Nanobody substitutions against elongation factor P

Target, elongation factor P: MIEVSEFKKGICIRYKDAPMTIVEVTFSTPTARGGATIAKTKFRNLLSGQLISESVRSGGKYEPVDMERRPSSFLYSDGTDYHFMDGESFEQFALSREALGDLAGYLKDGLEGIRAMLVEGAIVSIELPNTVDLTVIECDPTIKGATAQAQLKKAVVETGIEVQVPSYIEMGEQIRVDTRDGHFVERVKK

Starting nanobody (VHH): EVQLLESGGGEVQPGGSLRLSCAASGFTVSTRDMSWYRQAPGKQREWVSVILPDGRIFYAESVKGRFTISRDNAKNTLYLQMSSLRAEDTAVYYCTSPTGKLGGYGVGSNYWGQGTLVTVKP

Predicted complex (target, then binder):
Amino acid sequence: MIEVSEFKKGICIRYKDAPMTIVEVTFSTPTARGGATIAKTKFRNLLSGQLISESVRSGGKYEPVDMERRPSSFLYSDGTDYHFMDGESFEQFALSREALGDLAGYLKDGLEGIRAMLVEGAIVSIELPNTVDLTVIECDPTIKGATAQAQLKKAVVETGIEVQVPSYIEMGEQIRVDTRDGHFVERVKK
Amino acid sequence: EVQLLESGGGEVQPGGSLRLSCAASGFTVSTRDMSWYRQAPGKQREWVSVILPDGRIFYAESVKGRFTISRDNAKNTLYLQMSSLRAEDTAVYYCTSPTGKLGGYGVGSNYWGQGTLVTVKP
């Protein structure tokens, strides 16, 4: 059992019947007479991805949740599901497009550096590398002019998503994209 | 009971060709995703190709244009035609059914064959 005094970033507990990880916690003691320590805790629901903020009184005990990250790689998409391989057991698993959400837009064939996220032995999501190198398959022509270097243009990468890129980027180049918000980071040198 | 029996491995010169076979029993190959994997000495097992029940086919980038996956539903057999073989293709090749009951609770594929060794001589 996890006591409130043990709350810290990264701990996983069952809270209100859901597996939660602690993203942030701040302890405070109210100035009122008889005030118990309060853990102002931001939880992330591991199944839904939702954040909740709670004031948790000291003295509570919570069941720990077994959460594990295992190295994995992306194999292919069948149009409905995305298929991965666990890097240790070599077992395949699949996640739906709904379960992946925006993460699906960064999954190129054979992408490595992925970790499967398991809660109580069940795979619920994946974690991507912070950046992925993606090949431009379409982009607007380079525009010459006084502001050409400052203008962004639309590019479509091999996974089908649009990325705003500097005007010097050409079709066929690799670009580094931040997987957290989809922005262009840099051109990948040859 | 499910069984997968690979065959067709052997020694070959660079640039040569081999056809691997995987005879399946206990299920029908056309009803499942069927894959080839390979494992070179000292390396992790690597996915090579898959054929889906509806006939769609996917390849790892390292083998595109050189390997062809197919199946013969009447013989309940999966094939891998390998051509333009290179030294780096040396590995034990496995067939598997990678679409076992995969869900959020870890019900996964659980059938691997014994493997068949392919050696590409320098």
């Amino acid at each position: 059992m996890i006591e409130v005094s043990e709350f810290k970033k990264g701990i996983c507990i069952r809270y209100k019947d859901a597996p939660m990880t602690i993203v942030e916690v701040t302890f405070s003691t109210p100035t009122a007479r008889g005030g118990a320590t309060i853990a102002k805790t931001k939880f992330r629901n591991l199944l839904s991805g939702q954040l909740i903020s709670e004031s948790v009184r000291s003295g509570g005990k919570y069941e720990p949740v077994d959460m594990e990250r295992r190295p994995s790689s992306f194999l292919y998409s069948d149009g409905t599901d995305y298929h991965f391989m666990d890097g240790e057991s070599f077992e395949q698993f699949a996640l739906s497009r709904e379960a992946l959400g925006d993460l699906a837009g960064y999954l190129k064939d054979g992408l490595e550096g992925i970790r499967a996220m398991l809660v109580e032995g069940a795979i619920v999501s994946i974690e991507l590398p912070n950046t992925v190198d993606l090949t431009v398959i379409e982009c607007d022509p380079t525009i010459k002019g006084a502001t050409a270097q400052a203008q962004l243009k639309k590019a479509v990468v091999e996974t089908g998503i649009e990325v705003q890129v500097p005007s010097y980027i050409e079709m066929g180049e690799q670009i580094r994209v931040d997987t957290r918000d989809g922005h262009f980071v840099e051109r990948v040198k040859k | 009971e499910v069984q997968l029996l690979e065959s067709g491995g052997g020694e070959v010169q660079p640039g040569g060709s081999l056809r691997l076979s995987c005879a399946a029993s206990g299920f029908t190959v056309s009803t499942r995703d069927m894959s080839w994997y390979r494992q070179a000495p000292g390396k992790q097992r690597e996915w090579v190709s898959v054929i889906l029940p509806d006939g769609r086919i996917f390849y790892a980038e390292s083998v595109k244009g050189r390997f062809t996956i197919s199946r013969d539903n009447a013989k309940n057999t999966l094939y891998l035609q390998m051509s333009s073989l290179r030294a780096e293709d040396t590995a034990v090749y496995y067939c598997t059914s990678p679409t076992g009951k995969l869900g959020g609770y870890g019900v996964g594929s659980n059938y691997w064959g014994q493997g068949t060794l392919v050696t590409v001589k320098p």

The site lies mostly on the target's strands. Binder Trp47, Val50 and Phe58 gather around target Tyr76, while binder Gln44, Arg45 and Trp112 lie against target Phe90. The binder's CDR3 loop meets target Gln92 and Ala122. Numbering is sequential along each chain, without an antibody scheme.

All structures and outcomes here are computational predictions, not experimental measurements. Each variant is made from, and compared with, the best design so far, called the template. Substitutions are always in the binder.

1. Is affinity likely to rise or fall with serine 35 to phenylalanine, arginine 56 to tyrosine and glycine 104 to asparagine? Result: Likely to fall. In the template, Arg56 hydrogen-bonds to the backbone of target Asp78, while Ser35 and Gly104 only graze the target. The variant cannot be placed reliably, so its contacts offer no explanation.

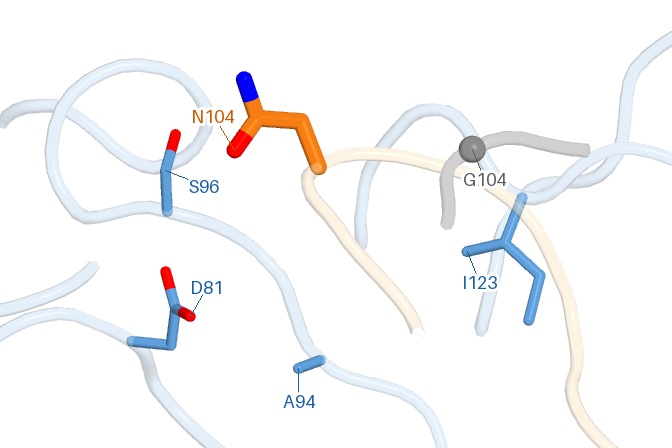
Glycine 104 to asparagine, overlaid on the template's pose, with the old residue gray, the new orange, and target Asp81, Ala94, Ser96 and Ile123 blue. Only one of the repeated predictions is pictured each time, with dashes for its possible hydrogen bonds; the text goes by what most predictions agree on, which may be fewer bonds.

2. Tighter, looser or the same: arginine 56 to lysine, leucine 102 to glutamate and tyrosine 105 to glutamate? Result: About the same, as predicted, and the template stays. The hydrogen bond to target Asp78, Leu102's light touch on target Ala94 and Tyr105's packing on target Ala122 all disappear, suggesting that none is essential here.

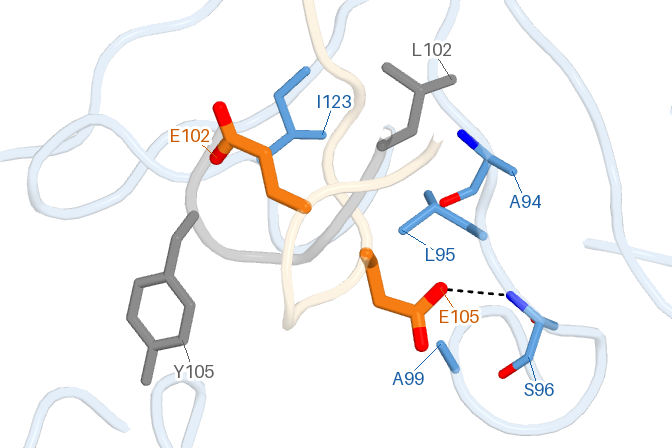
Tyrosine 105 and leucine 102 to glutamate, in the variant's pose, with target Ala94 and Ile123.

3. Good or bad for binding: aspartate 33 to glutamate, arginine 56 to tyrosine and glycine 106 to serine? Result: Bad, by prediction. Template Asp33 and Arg56 hydrogen-bond to target Tyr76 and Asp78 respectively, while Gly106 has no stable contact. Disturbing those bonds may matter, but no dependable pose emerges to show it.

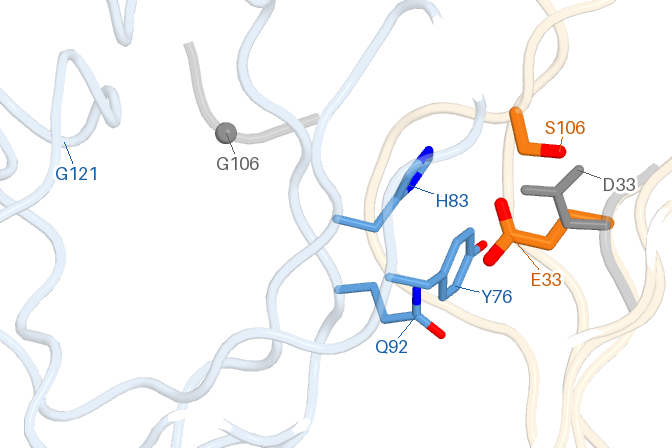
Aspartate 33 to glutamate and glycine 106 to serine, overlaid on the template's pose, with target Tyr76 and Gln92.

4. Is combining valine 107 to leucine, glycine 108 to threonine and asparagine 110 to leucine harmful or helpful? Result: Very helpful in the model, and this becomes the template. The old residues hardly engage the target. Now Leu107 rests on target Glu91, Phe93 and Ile123, Thr108 forms a backbone-to-backbone hydrogen bond with target Gln92, and Leu110 packs against that glutamine. As the pose shifts, binder Lys64 gains a salt bridge to target Asp109 and binder Pro98 loses its packing on Gln92. Strand-like pairing and added nonpolar contact probably share the credit.

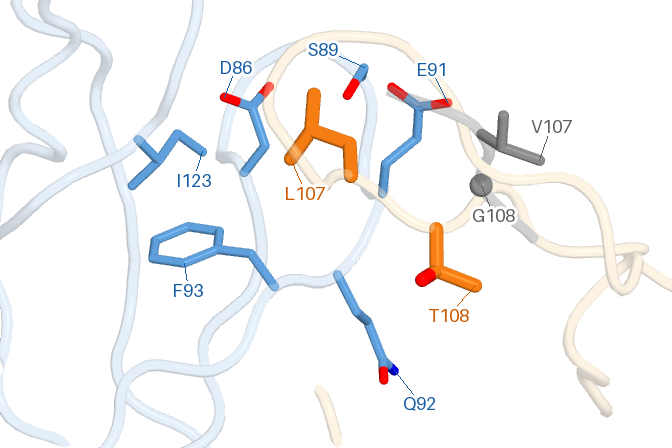
Valine 107 to leucine and glycine 108 to threonine, in the variant's pose, with target Glu91, Gln92, Phe93 and Ile123.

5. Is binding increased, decreased or unchanged by glycine 104 to proline and tyrosine 105 to alanine? Result: Predicted to increase, so both carry forward. Ala105 gives up tyrosine's packing on target Ile123 but keeps the backbone hydrogen bond to it. Pro104 brushes target Gly121 and Ala122, where glycine has no lasting contact. Proline may stiffen the loop, although the contacts alone do not explain the gain.

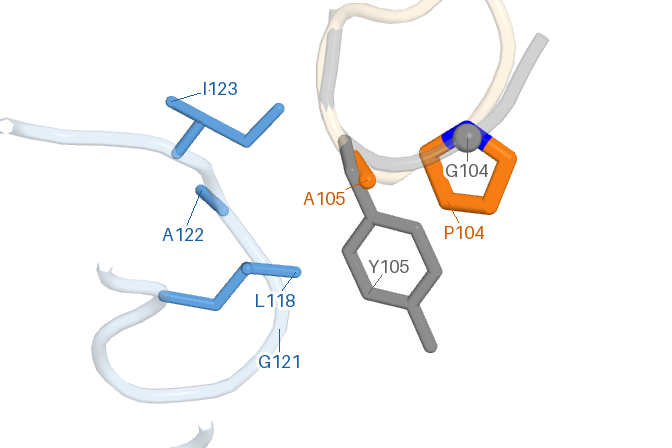
Tyrosine 105 to alanine and glycine 104 to proline, with target Gly121, Ala122 and Ile123.

6. Is affinity likely to rise or fall with arginine 56 to histidine, phenylalanine 58 to methionine and serine 109 to aspartate? Result: Likely to fall sharply. Template Arg56 bonds to target Asp78, Phe58 lies against target Tyr76 and Asp78, and Ser109 hydrogen-bonds to target Glu91. Losing the ring and putting an acid beside Glu91 could both hurt, but the variant's placement is uncertain.

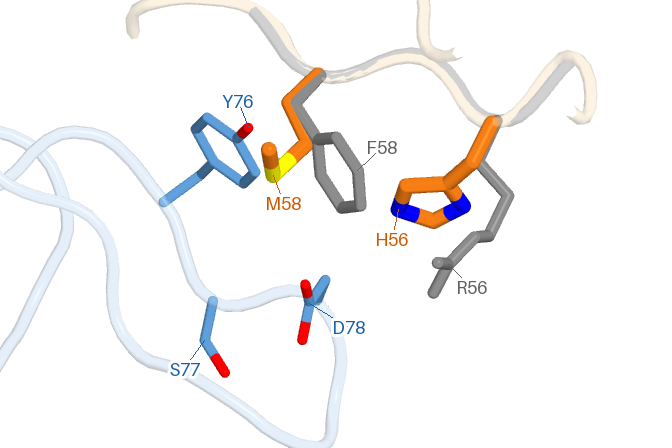
Phenylalanine 58 to methionine and arginine 56 to histidine, overlaid on the template's pose, with target Tyr76, Ser77 and Asp78.

7. Tighter, looser or the same: valine 50 to isoleucine, glycine 103 to threonine, leucine 107 to isoleucine and serine 109 to lysine? Result: Tighter, as computed, making this the new template. Lys109 replaces serine's hydrogen bond to target Glu91 with a salt bridge, and Ile107 adds target Asp86 to leucine's contacts. Position 50 still meets target Tyr76, and 103 remains unengaged. Binder Tyr37 and Gln44 gain contact with target Phe90 as binder Trp112 loses it, and Leu110 stops packing on target Gln92. Charge pairing and closer fit plausibly contribute, though neither is isolated.

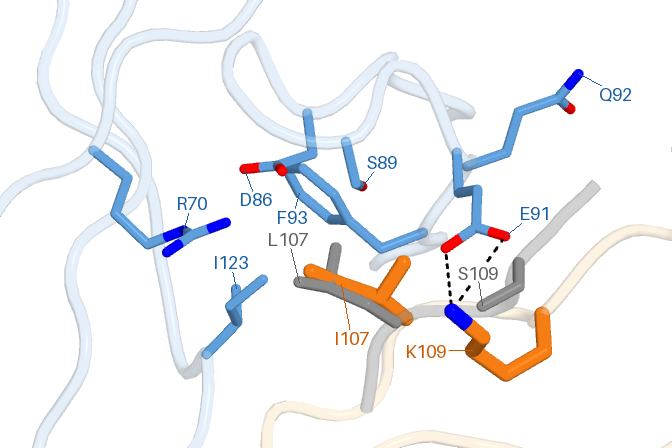
Leucine 107 to isoleucine and serine 109 to lysine, with target Asp86, Glu91, Phe93 and Ile123.

8. Good or bad for binding: phenylalanine 58 to serine and isoleucine 107 to methionine? Result: Very bad, by prediction. Ser58 hydrogen-bonds to target Asp109 but abandons the ring's packing on target Tyr76, Ser77 and Asp78. Met107 keeps isoleucine's partners. Despite some new contacts elsewhere, binder Tyr37 and Gln44 lose their hold on target Phe90. The missing ring is the likelier cause, though methionine may contribute.

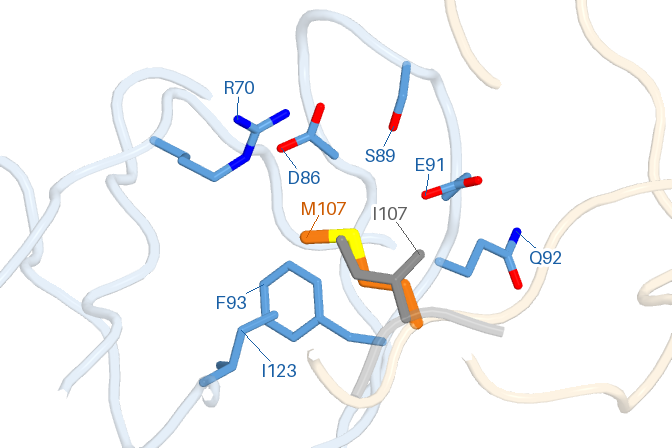
Isoleucine 107 to methionine, with target Asp86, Glu91, Phe93 and Ile123.

9. Is combining alanine 105 to serine, isoleucine 107 to serine and leucine 110 to asparagine harmful or helpful? Result: Harmful in the model. Ser105 both bonds to and packs against target Ile123, as Ala105 does in this template. Ser107 trades broad packing for a hydrogen bond to target Glu91, while Asn110 loses leucine's packing and backbone bond to that glutamate. Small, polar serine probably covers target Phe93 and Ile123 poorly from position 107.

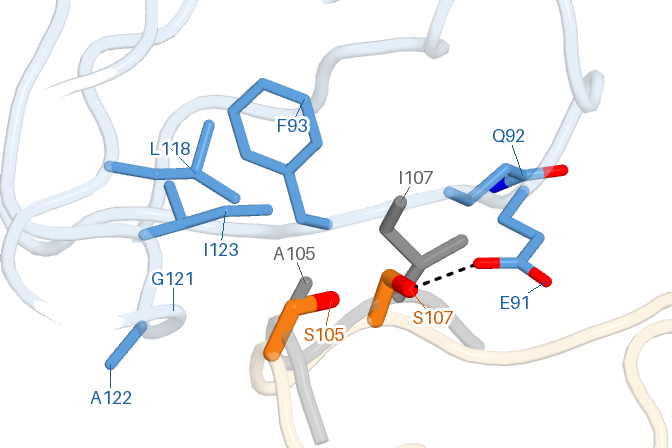
Isoleucine 107 and alanine 105 to serine, with target Glu91, Phe93 and Ile123.

10. Is binding increased, decreased or unchanged by arginine 56 to leucine and alanine 105 to glycine? Result: Predicted to decrease. Leucine's side chain cannot donate arginine's hydrogen bond to target Asp78. Gly105 keeps the backbone bond to target Ile123 but, lacking a methyl group, loses the packing. Either loss could be responsible.

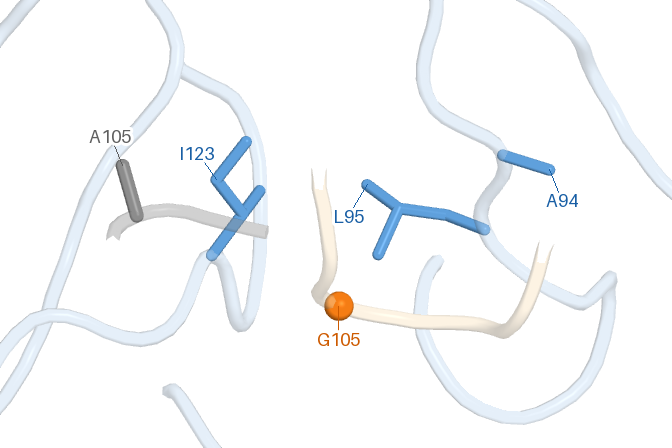
Alanine 105 to glycine, in the variant's pose, with target Ala94, Leu95 and Ile123.

11. Is affinity likely to rise or fall with arginine 56 to asparagine, alanine 105 to serine and leucine 110 to asparagine? Result: Likely to fall a long way. Asn56 loses target Asp78, and Ser105 retains only the backbone bond to target Ile123. Asn110 adds a hydrogen bond to target Glu91, but binder Tyr37, Ile107 and Lys109 lose packing on target Phe90, Phe93 and Glu91 respectively. The extra bond seemingly cannot offset this wider loosening.

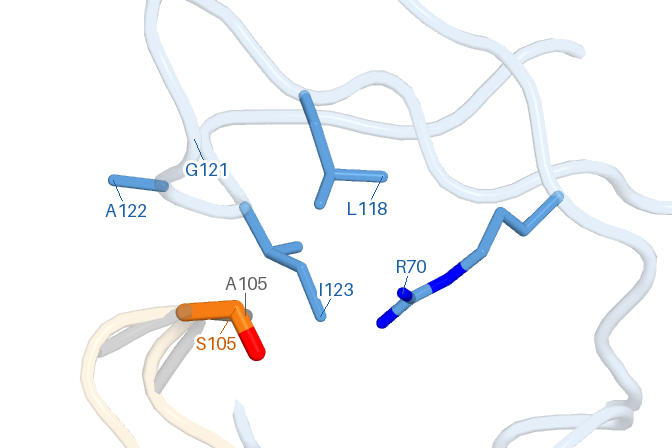
Alanine 105 to serine, with target Gly121, Ala122 and Ile123.

12. Tighter, looser or the same: arginine 56 to glutamine, glycine 106 to threonine and lysine 109 to asparagine? Result: Much looser, as computed. Gln56 only grazes target Asp78, and Asn109 stays against target Glu91 without the salt bridge. Thr106, like glycine, makes little contact, and binder Tyr37 slips off target Met85. Removing positive charges beside acidic residues is a plausible cause.

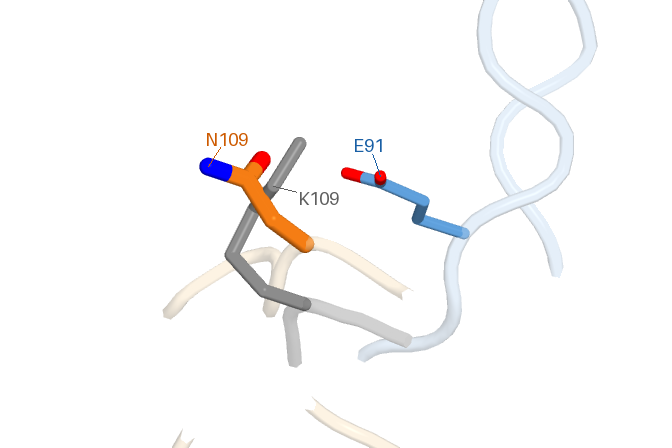
Lysine 109 to asparagine, with target Glu91.

13. Good or bad for binding: serine 35 to glycine, leucine 52 to phenylalanine, arginine 56 to lysine and isoleucine 107 to proline? Result: Very bad, by prediction. Template Ser35 and Leu52 touch the target lightly, Arg56 bonds to target Asp78, and Ile107 packs broadly. Proline might distort the neighbouring backbone pairing, but without a trustworthy pose this is conjecture.

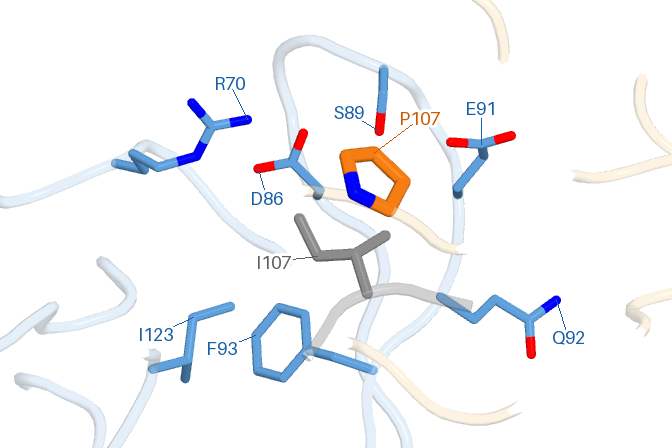
Isoleucine 107 to proline, overlaid on the template's pose, with target Glu91, Phe93 and Ile123.

14. Is combining isoleucine 50 to leucine, leucine 52 to histidine and leucine 110 to arginine harmful or helpful? Result: Very harmful in the model. Template Ile50 rests on target Tyr76, Leu52 skims it, and Leu110 lies against target Glu91. Altered shape and added polarity may spoil these fits, but the variant has no reliable placement to confirm that.

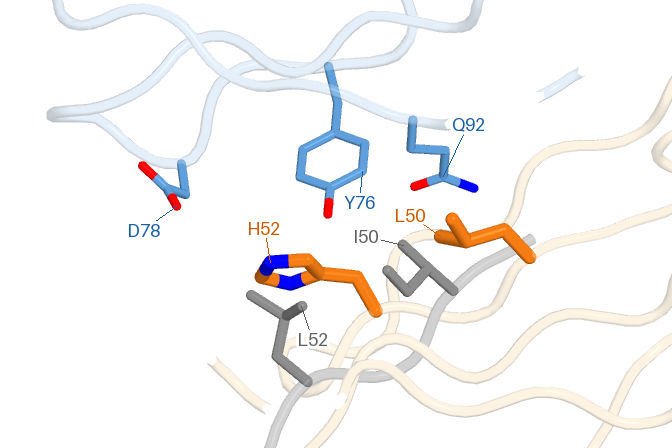
Isoleucine 50 to leucine and leucine 52 to histidine, with target Tyr76, Asp78 and Gln92.

15. Is binding increased, decreased or unchanged by alanine 105 to serine, threonine 108 to tyrosine and leucine 110 to asparagine? Result: Predicted to decrease greatly. Tyr108 leans on target Gln92 without threonine's backbone bond, and Ser105 loses the backbone bond to target Ile123. Asn110 preserves leucine's contacts, but binder Ile107 loses target Asp86 and Phe93. The bulky tyrosine may push the loop out of alignment.

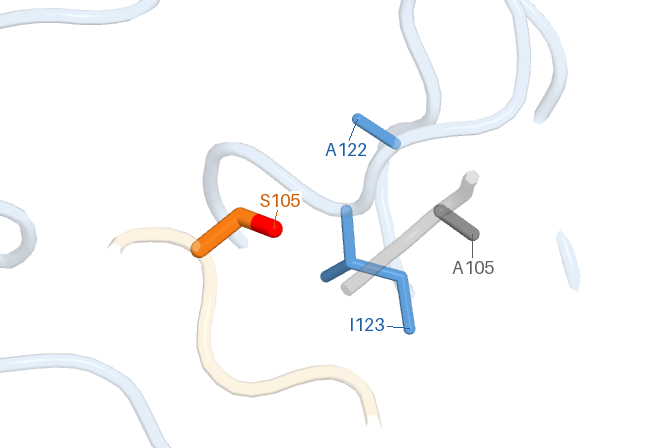
Alanine 105 to serine, in the variant's pose, with target Ala122 and Ile123.

16. Is affinity likely to rise or fall with proline 104 to leucine, threonine 108 to arginine and leucine 110 to isoleucine? Result: Likely to fall steeply. The binder sits differently. Arg108 pairs its backbone with target Ala94 instead of Gln92 and forms a salt bridge with target Asp81. Ile110 moves from target Glu91 to Gln92, and Leu104 loses proline's faint contacts. The new salt bridge apparently does not repay the lost arrangement.

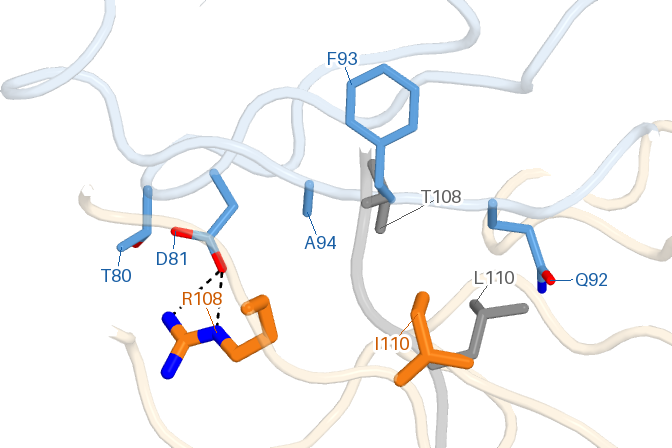
Threonine 108 to arginine and leucine 110 to isoleucine, in the variant's pose, with target Asp81, Gln92 and Ala94.

17. Tighter, looser or the same: alanine 105 to tyrosine, threonine 108 to tyrosine, lysine 109 to serine and leucine 110 to asparagine? Result: Much looser, as computed. The backbone bonds to target Ile123, Gln92 and Glu91 vanish, along with the salt bridge to Glu91. Tyr105 settles on target Gly121 and Ala122, while the other new residues make only glancing contact. CDR3 appears to lose its anchoring.

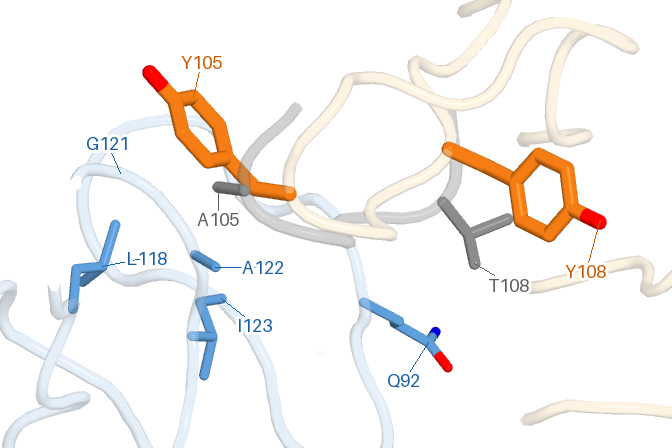
Alanine 105 and threonine 108 to tyrosine, with target Gln92, Gly121, Ala122 and Ile123.

The best design is variant 7, which also carries the substitutions from variants 4 and 5, with position 107 changed again. Its modelled interface is confident, and it is predicted to bind far better than the start.

Final sequence: EVQLLESGGGEVQPGGSLRLSCAASGFTVSTRDMSWYRQAPGKQREWVSIILPDGRIFYAESVKGRFTISRDNAKNTLYLQMSSLRAEDTAVYYCTSPTGKLTPAGITKLYWGQGTLVTVKP

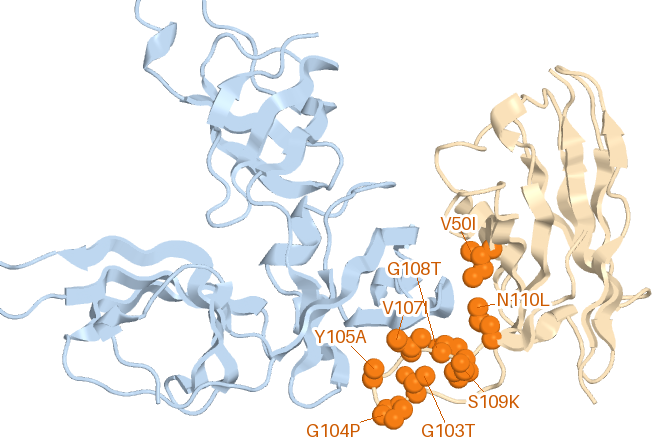
The final complex, with the target pale blue, the binder pale orange and side chains that differ from the start as orange spheres.

The predictions favor a CDR3 held by its backbone, with binder positions 105, 108 and 110 hydrogen-bonded to target Ile123, Gln92 and Glu91. The preferred side chains are proline at 104, small alanine at 105, branched nonpolar isoleucine at 107 against target Phe93 and Ile123, compact threonine at 108, positive lysine at 109 for target Glu91, and leucine at 110.

Elsewhere, they favor aromatic and nonpolar binder residues (Trp47, Ile50, Phe58) around target Tyr76, and binder Tyr37, Gln44 and Arg45 around target Phe90. Binder Arg56 supplies a long hydrogen-bond donor for target Asp78, and binder Lys64 a positive partner for target Asp109.

Because substitutions always come in groups, individual assignments remain inferences. With that caution, the predictions argue against removing the ring at 58, neutral replacements at 56, serine or proline at 107, bulky residues at 108, and giving up the positive charge at 109.